A protein surface that mixes arginines and glutamates with small nonpolar patches poses an awkward chemical problem: a partner must cover the patches while compensating any charged groups it shields from water. The target here, a tetratricopeptide repeat protein from Serratia, presented such a surface to a 72-residue helical minibinder. All structures and outcomes were computed rather than measured, and real binding may differ.

Target sequence: MNLAGHCQAEHGSSPVAECIRQFETAARQGNAQAQLMLARWYQTQPAGEKTALSWLQKAAAQGEPAALALMARRHETGNGVEPSPAIARREYRQSAALGNPQAQRWLAEHSEGTEKLMWYQKAAQVGDVAAQRWLS

Starting binder: SDAERRRIGERDLRGLKRYLSDNLADYREAVREERRAGRATPMSRRLIAAYAEGIRQARIMIPDTEEFLDRL

Predicted starting complex, target first:
């Protein structure tokens, strides 16, 4: 669930902006999930890309697995950061170690033999559909 | 054929050795970061545990794969 959907569900008659401000308070206090949700929110906002990256970096620094995978993708593609395959792989490995299924699948796709099987099994166990199909 | 089985086993061995090397490097880096921060964190504990498990798994699988290749 993205932040906008969450705020609309919580505040049927209240402004979404007030709900988002409450998430900003939680994020400033160090809540990594709030930081990730704000990163995803600001990525959709006009002129919000720099703010989105800032929150994403904070969530990743706290070990939020999805934030690490998103930072890895940015380093892989050069989106808002200098491209670096080495940094991307390190961040994907951290994200996968912390249980993120998309990072686990990425490692499977960039591995061979027994290691590929191991990573696909891990991703499938936590619900990654592509990994489940590869194993069937 | 024995030639196909050898090719597969050698590919598996290369991948496992890379996996071991990656886990060792990541384990060492996570420990260094923990020392620099001056304390263990939930993130650092989880990463170190995960890399240690990967090292343990690779150390089991590499000799098994080498033994398979030696029997061809």
């Amino acid at each position: 669930m993205n932040l906008a959907g969450h705020c609309q569900a919580e505040h049927g008659s209240s402004p979404v902006a007030e709900c988002i401000r409450q998430f900003e308070t939680a994020a400033r206090q160090g809540n990594a999930q709030a930081q990730l949700m704000l990163a995803r929110w600001y990525q959709t906002q006009p002129a919000g890309e720099k703010t989105a990256l800032s929150w994403l970096q904070k969530a990743a620094a706290q070990g939020e697995p999805a934030a690490l995978a998103l930072m890895a993708r940015r380093h892989e593609t050069g989106n808002g950061v200098e491209p670096s395959p080495a940094i991307a792989r390190r961040e994907y490995r951290q994200s996968a170690a912390l249980g993120n299924p998309q990072a686990q699948r990425w490692l499977a796709e960039h591995s061979e033999g027994t290691e590929k099987l191991m990573w696909y099994q891990k991703a499938a166990q936590v619900g990654d559909v592509a990994a489940q199909r590869w194993l069937s | 054929s024995d030639a196909e089985r050898r090719r597969i086993g050698e590919r598996d061995l290369r991948g496992l050795k890379r996996y071991l090397s990656d886990n060792l490097a990541d384990y060492r880096e996570a420990v260094r970061e923990e020392r620099r921060a001056g304390r263990a964190t939930p993130m650092s504990r989880r990463l170190i545990a995960a890399y240690a498990e990967g090292i343990r798994q690779a150390r089991i699988m590499i000799p098994d794969t080498e033994e398979f290749l030696d029997r061809l």

Each mutant was made from the current lead, meaning the best design up to that point. All edits were in the binder.

## Mutant 1: D22T/D26S

In the binder's first helix, D22 and D26 formed salt bridges with target R89 and R93, respectively. When D22T/D26S was introduced into the starting design, predicted binding was greatly weakened. No reliable complex emerged. The small hydroxyl side chains probably could not replace the charge pairing, although neither edit was isolated.

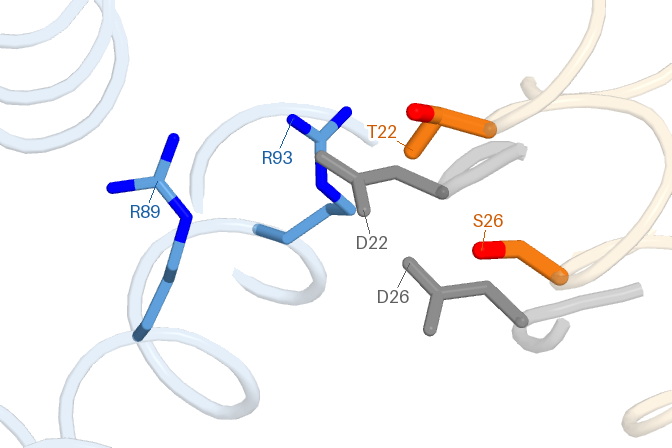
D22T/D26S beside target R89 and R93, with old side chains gray, new ones orange and target residues blue. In every panel, a dashed line is a polar contact in that particular model; only those that persist from model to model count as bonds in the text.

## Mutant 2: Y19R

Binder Y19, also in the first helix, lay against target E115, M118 and W119. Y19R rendered the binder far less sticky in the model, and its placement became uncertain. Arginine might have paired with the glutamate, but was presumably a poor substitute for tyrosine against methionine and tryptophan.

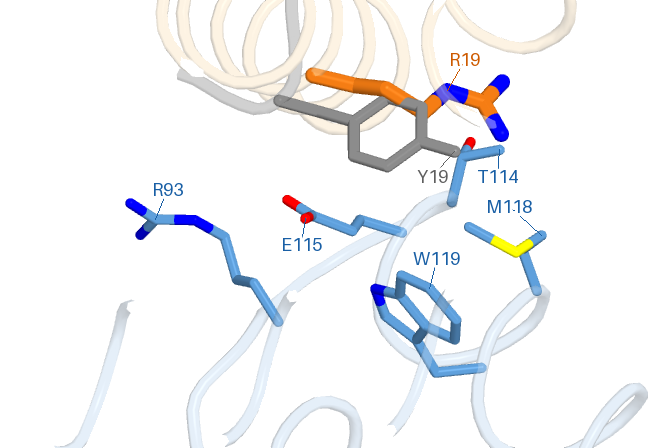
Y19R with target E115, M118 and W119.

## Mutant 3: R18Q

Binder R18 had no consistent contact with the target. The predicted effect of R18Q was that binding became much weaker. The mutant could not be placed with confidence, and the contacts did not explain the loss.

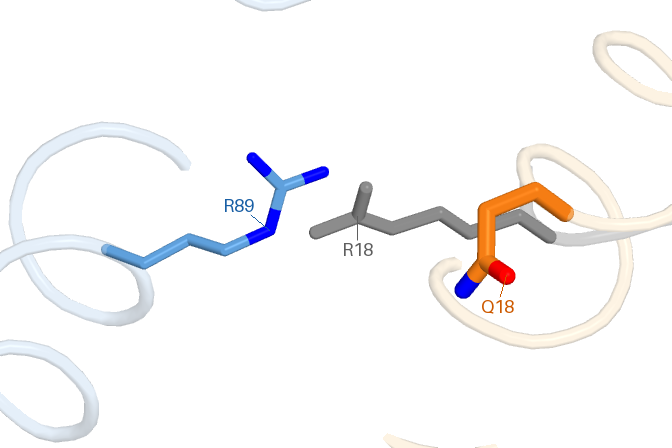
R18Q near target R89.

## Mutant 4: R11K/Y19F

Binder R11 rested on target E112, and binder Y19 on target E115, M118 and W119. As a result of R11K/Y19F, much of the predicted affinity was lost. No dependable arrangement was found, although both edits were conservative. The arginine's guanidinium group, the tyrosine's hydroxyl or both may have mattered.

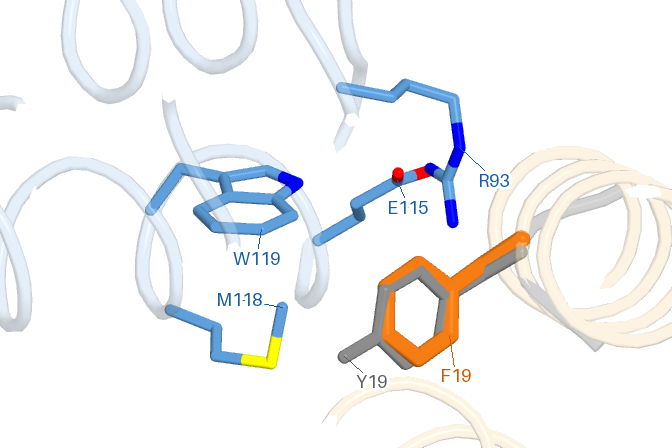
Y19F with target R93, E115, M118 and W119.

## Mutant 5: A37L

A37, late in the binder's first helix, made no lasting contact with the target. When A37L was introduced, predicted binding improved, and this mutant replaced the starting design as the current lead. Leucine made no lasting contact either. It may have steadied the binder's own fold, but the interface offered no direct explanation.

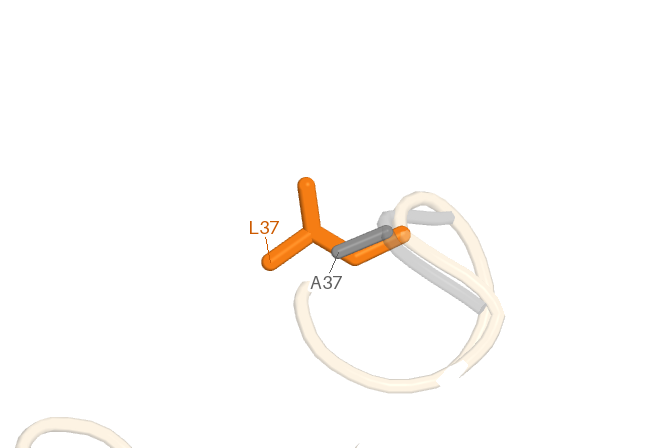
A37L, with no target residue close enough to be drawn.

## Mutant 6: M43L/L47V

In the binder's second helix, M43 touched target loop residues Q62 and G63, while L47 touched target Q94 and L98. M43L/L47V left the modelled binder far less sticky, with no well-defined position on the target. Both replacements were still nonpolar, suggesting that reach or branching mattered at one or both sites.

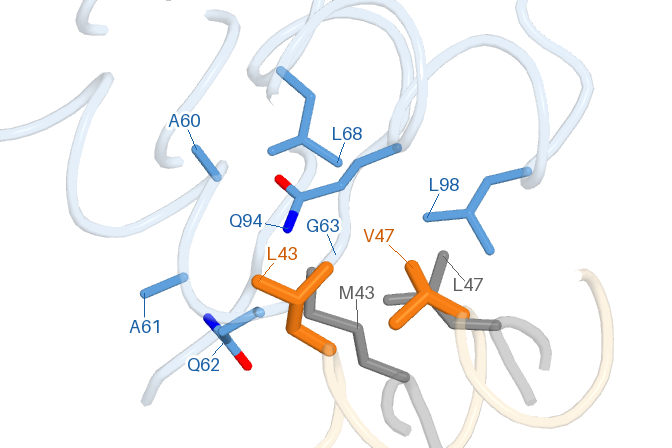
M43L/L47V with target Q62, G63, Q94 and L98.

## Mutant 7: D12Y/D22T

Binder D12 touched target G113 and hydrogen-bonded to the backbone and side chain of target T114. Binder D22 paired with target R89 and leaned on R93. The expected effect of D12Y/D22T was much weaker binding.

Y12 lay against target T114 without those hydrogen bonds, and T22 had no stable partner. Binder L16 and M43 gained contacts with target M118 and L68, respectively, but other contacts disappeared, including a hydrogen bond from binder N23 to target R93. The added packing apparently could not offset the lost polar interactions.

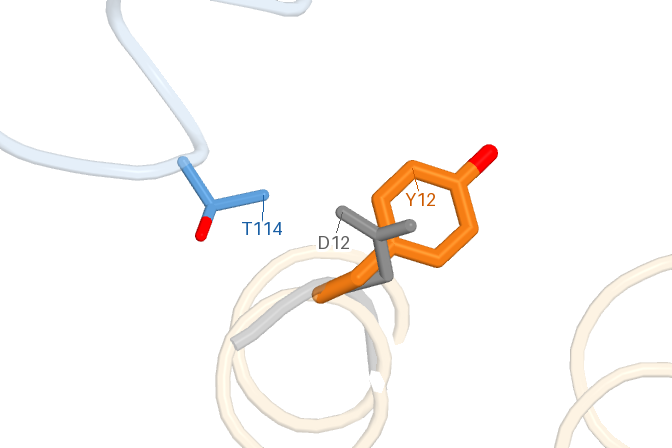
D12Y beside target T114, with the old binder superimposed on the new pose.

## Mutant 8: D22A/Y51K

Binder D22 engaged target R89 and R93, while Y51 in the binder's second helix covered target A97. With D22A/Y51K, computed affinity fell sharply, and no trustworthy complex was obtained. Removing a salt bridge and placing a charge beside a nonpolar patch were both plausible causes.

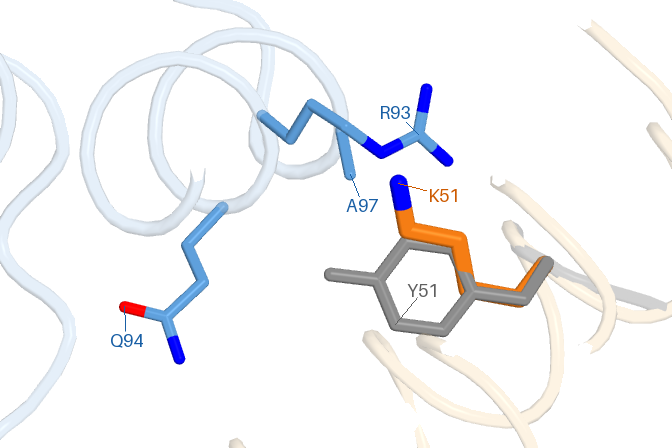
Y51K with target R93, Q94 and A97, the mutant superimposed on the earlier design's pose.

## Mutant 9: R14N/M43Q

Binder R14 only grazed target E112, and binder M43 lay on target Q62 and G63. When R14N/M43Q was introduced, predicted binding was essentially unchanged, and neither edit was kept.

N14 had no regular partner, whereas Q43 hydrogen-bonded to the backbone of target Q62. Binder R11 gained a salt bridge with target E112, and binder R18 no longer sat near the like-charged target R89, but binder M61 lost contact with target M118. These changes may have cancelled out.

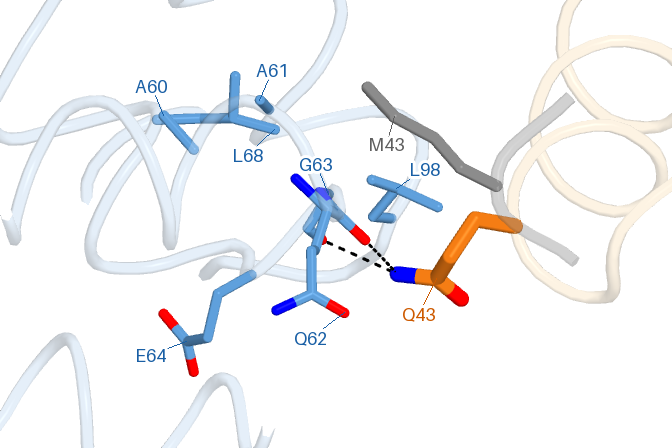
M43Q with target A60, A61, Q62 and G63.

## Mutant 10: D22R

D22R reversed the charge of the binder residue that paired with target R89 and touched R93. It made the binder much less sticky in the prediction, leaving the bound geometry unresolved. A lost salt bridge, compounded by repulsion between arginines, was the likely reason, consistent with the earlier double mutants that removed this aspartate.

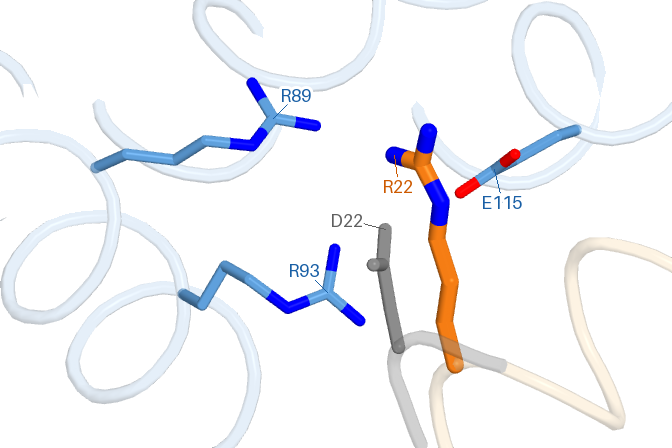
D22R with target R89, R93 and E115.

## Mutant 11: E29D/Y51F

Binder E29 had no persistent target contact, and binder Y51 covered target A97. The predicted effect of E29D/Y51F was stronger binding, and both edits joined A37L in the current lead.

D29 just brushed target R90, while F51 stayed on target A97. The shorter acid may have been better placed near the arginine, or the patch may have suited a ring with no hydroxyl to desolvate. Their contributions could not be separated.

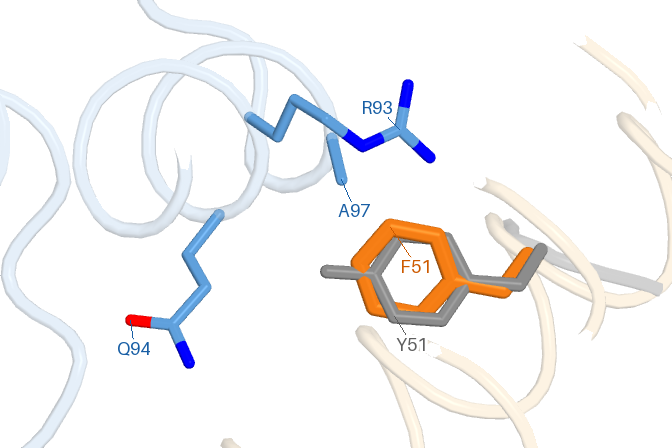
Y51F with target R93, Q94 and A97.

## Mutant 12: R46Q

Binder R46 lay against target L98 and hydrogen-bonded to its backbone. As a result of R46Q, predicted affinity was neither appreciably gained nor lost, and the current lead kept arginine. Q46 still touched L98 but lacked the hydrogen bond, and binder D12 and M43 lost packing against target T114 and Q62, respectively. The bond to L98 therefore seemed to contribute little.

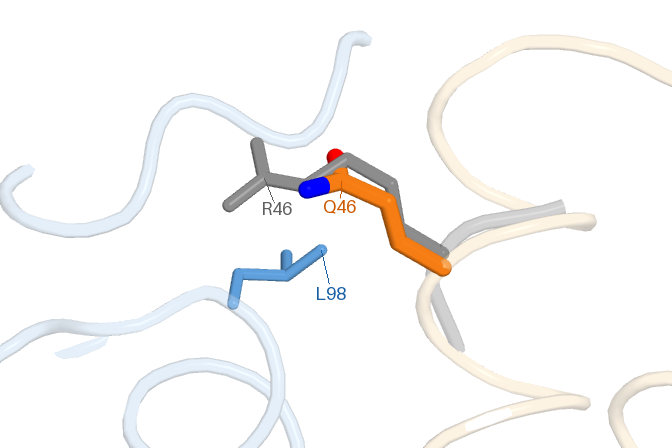
R46Q beside target L98.

## Mutant 13: Y19N

Binder Y19 still spanned target E115, M118 and W119. When Y19N was introduced into the current lead, modelled binding was weakened. N19 touched and hydrogen-bonded to E115 but reached neither M118 nor W119. The new bond probably did not make up for the surface that tyrosine had covered.

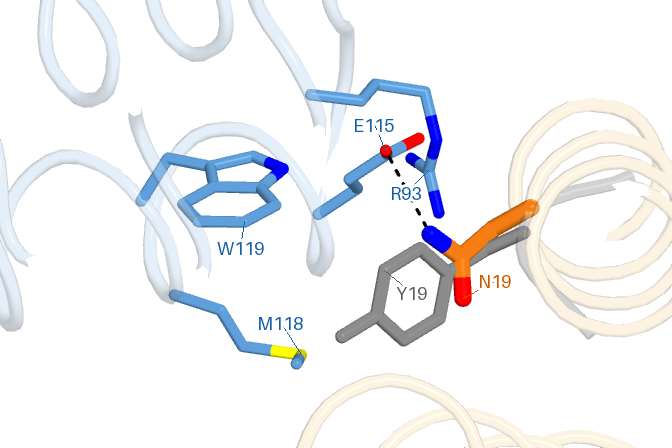
Y19N with target E115, M118 and W119.

## Mutant 14: L47F

Binder L47 sat against target Q94 and L98. L47F was predicted to render the binder far less sticky. The ring kept both contacts and also reached target G63, but hydrogen bonds from binder N23 to target R93 and from binder R46 to target L98 were lost. Because R46Q had shed the latter harmlessly, a broader shift forced by the bulkier ring seemed the likelier cause.

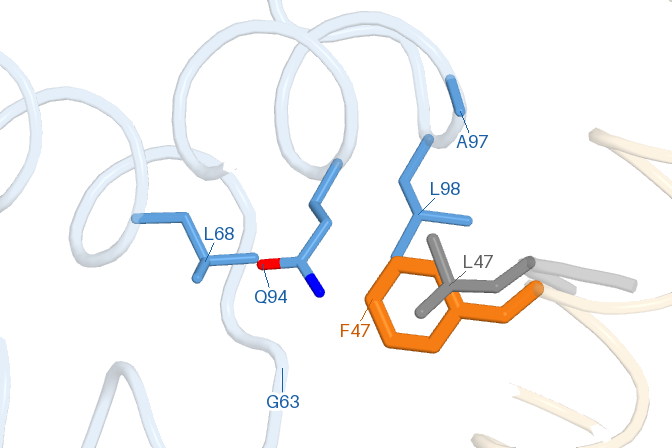
L47F with target G63, Q94 and L98.

## Mutant 15: G15S/D26K

Binder G15 made only glancing contact with target E115, and binder D26 formed a salt bridge with target R93. The expected effect of G15S/D26K was that binding became far weaker. No convincing complex was predicted. Lysine was probably repelled by R93, although crowding from the added serine side chain could also have contributed.

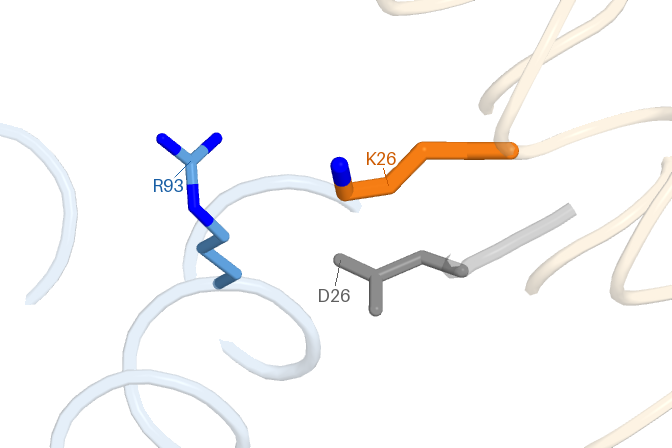
D26K beside target R93.

## Mutant 16: D12N/M43K

Binder D12 touched and hydrogen-bonded to target T114, while binder M43 lay on target Q62 and G63. As a result of D12N/M43K, predicted affinity was gained, and both edits were kept.

N12 preserved the hydrogen bonds to T114 and also touched target G113, so a charge appeared unnecessary there. K43 retained the loop contacts and hydrogen-bonded to the backbone of target A60, while binder R14 gained a salt bridge with target E112. Removing an acid near the target's glutamates may have helped, as may adding a long hydrogen-bond donor, but neither edit was tested alone.

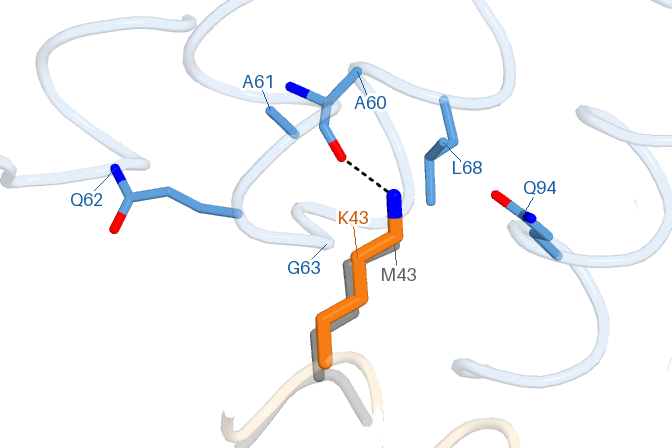
M43K with target A60, Q62 and G63.

## The final design and the target's preferences

Mutant 16 was the best design overall. It carried D12N/E29D/A37L/M43K/Y51F and was predicted, with a confidently modelled interface, to bind far better than the starting binder.

Final binder: SDAERRRIGERNLRGLKRYLSDNLADYRDAVREERRLGRATPKSRRLIAAFAEGIRQARIMIPDTEEFLDRL

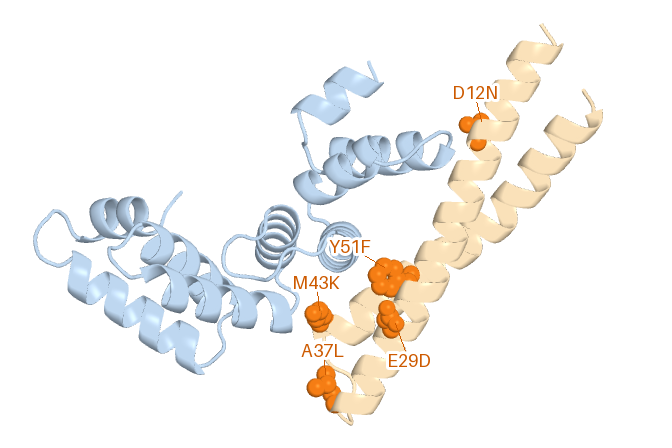
The final complex, with the target pale blue, the binder pale orange and side chains that differ from the start as orange spheres.

Along the binder's first helix, the predictions favored aspartates at 22, 26 and 29, which in the final complex paired with target R89, R93 and R90, respectively. They also favored tyrosine at 19 against target E115, M118 and W119, and a compact hydrogen-bonding residue such as asparagine at 12 facing target T114. Along the second helix, they favored leucine at 47 and an aromatic ring at 51 over target Q94, A97 and L98, with a long, unbranched donor such as lysine at 43 reaching the target backbone. Binder position 46 accepted either arginine or glutamine.

The predictions argued against removing or reversing the binder's acids at 22 and 26, replacing Y19, changing the size of L47, or putting a bulky ring at 12 or a positive charge at 51, although several of these cautions rested on paired edits. They also favored keeping arginine at 18 and leucine at 37, where edits altered predicted binding despite the absence of consistent target contact.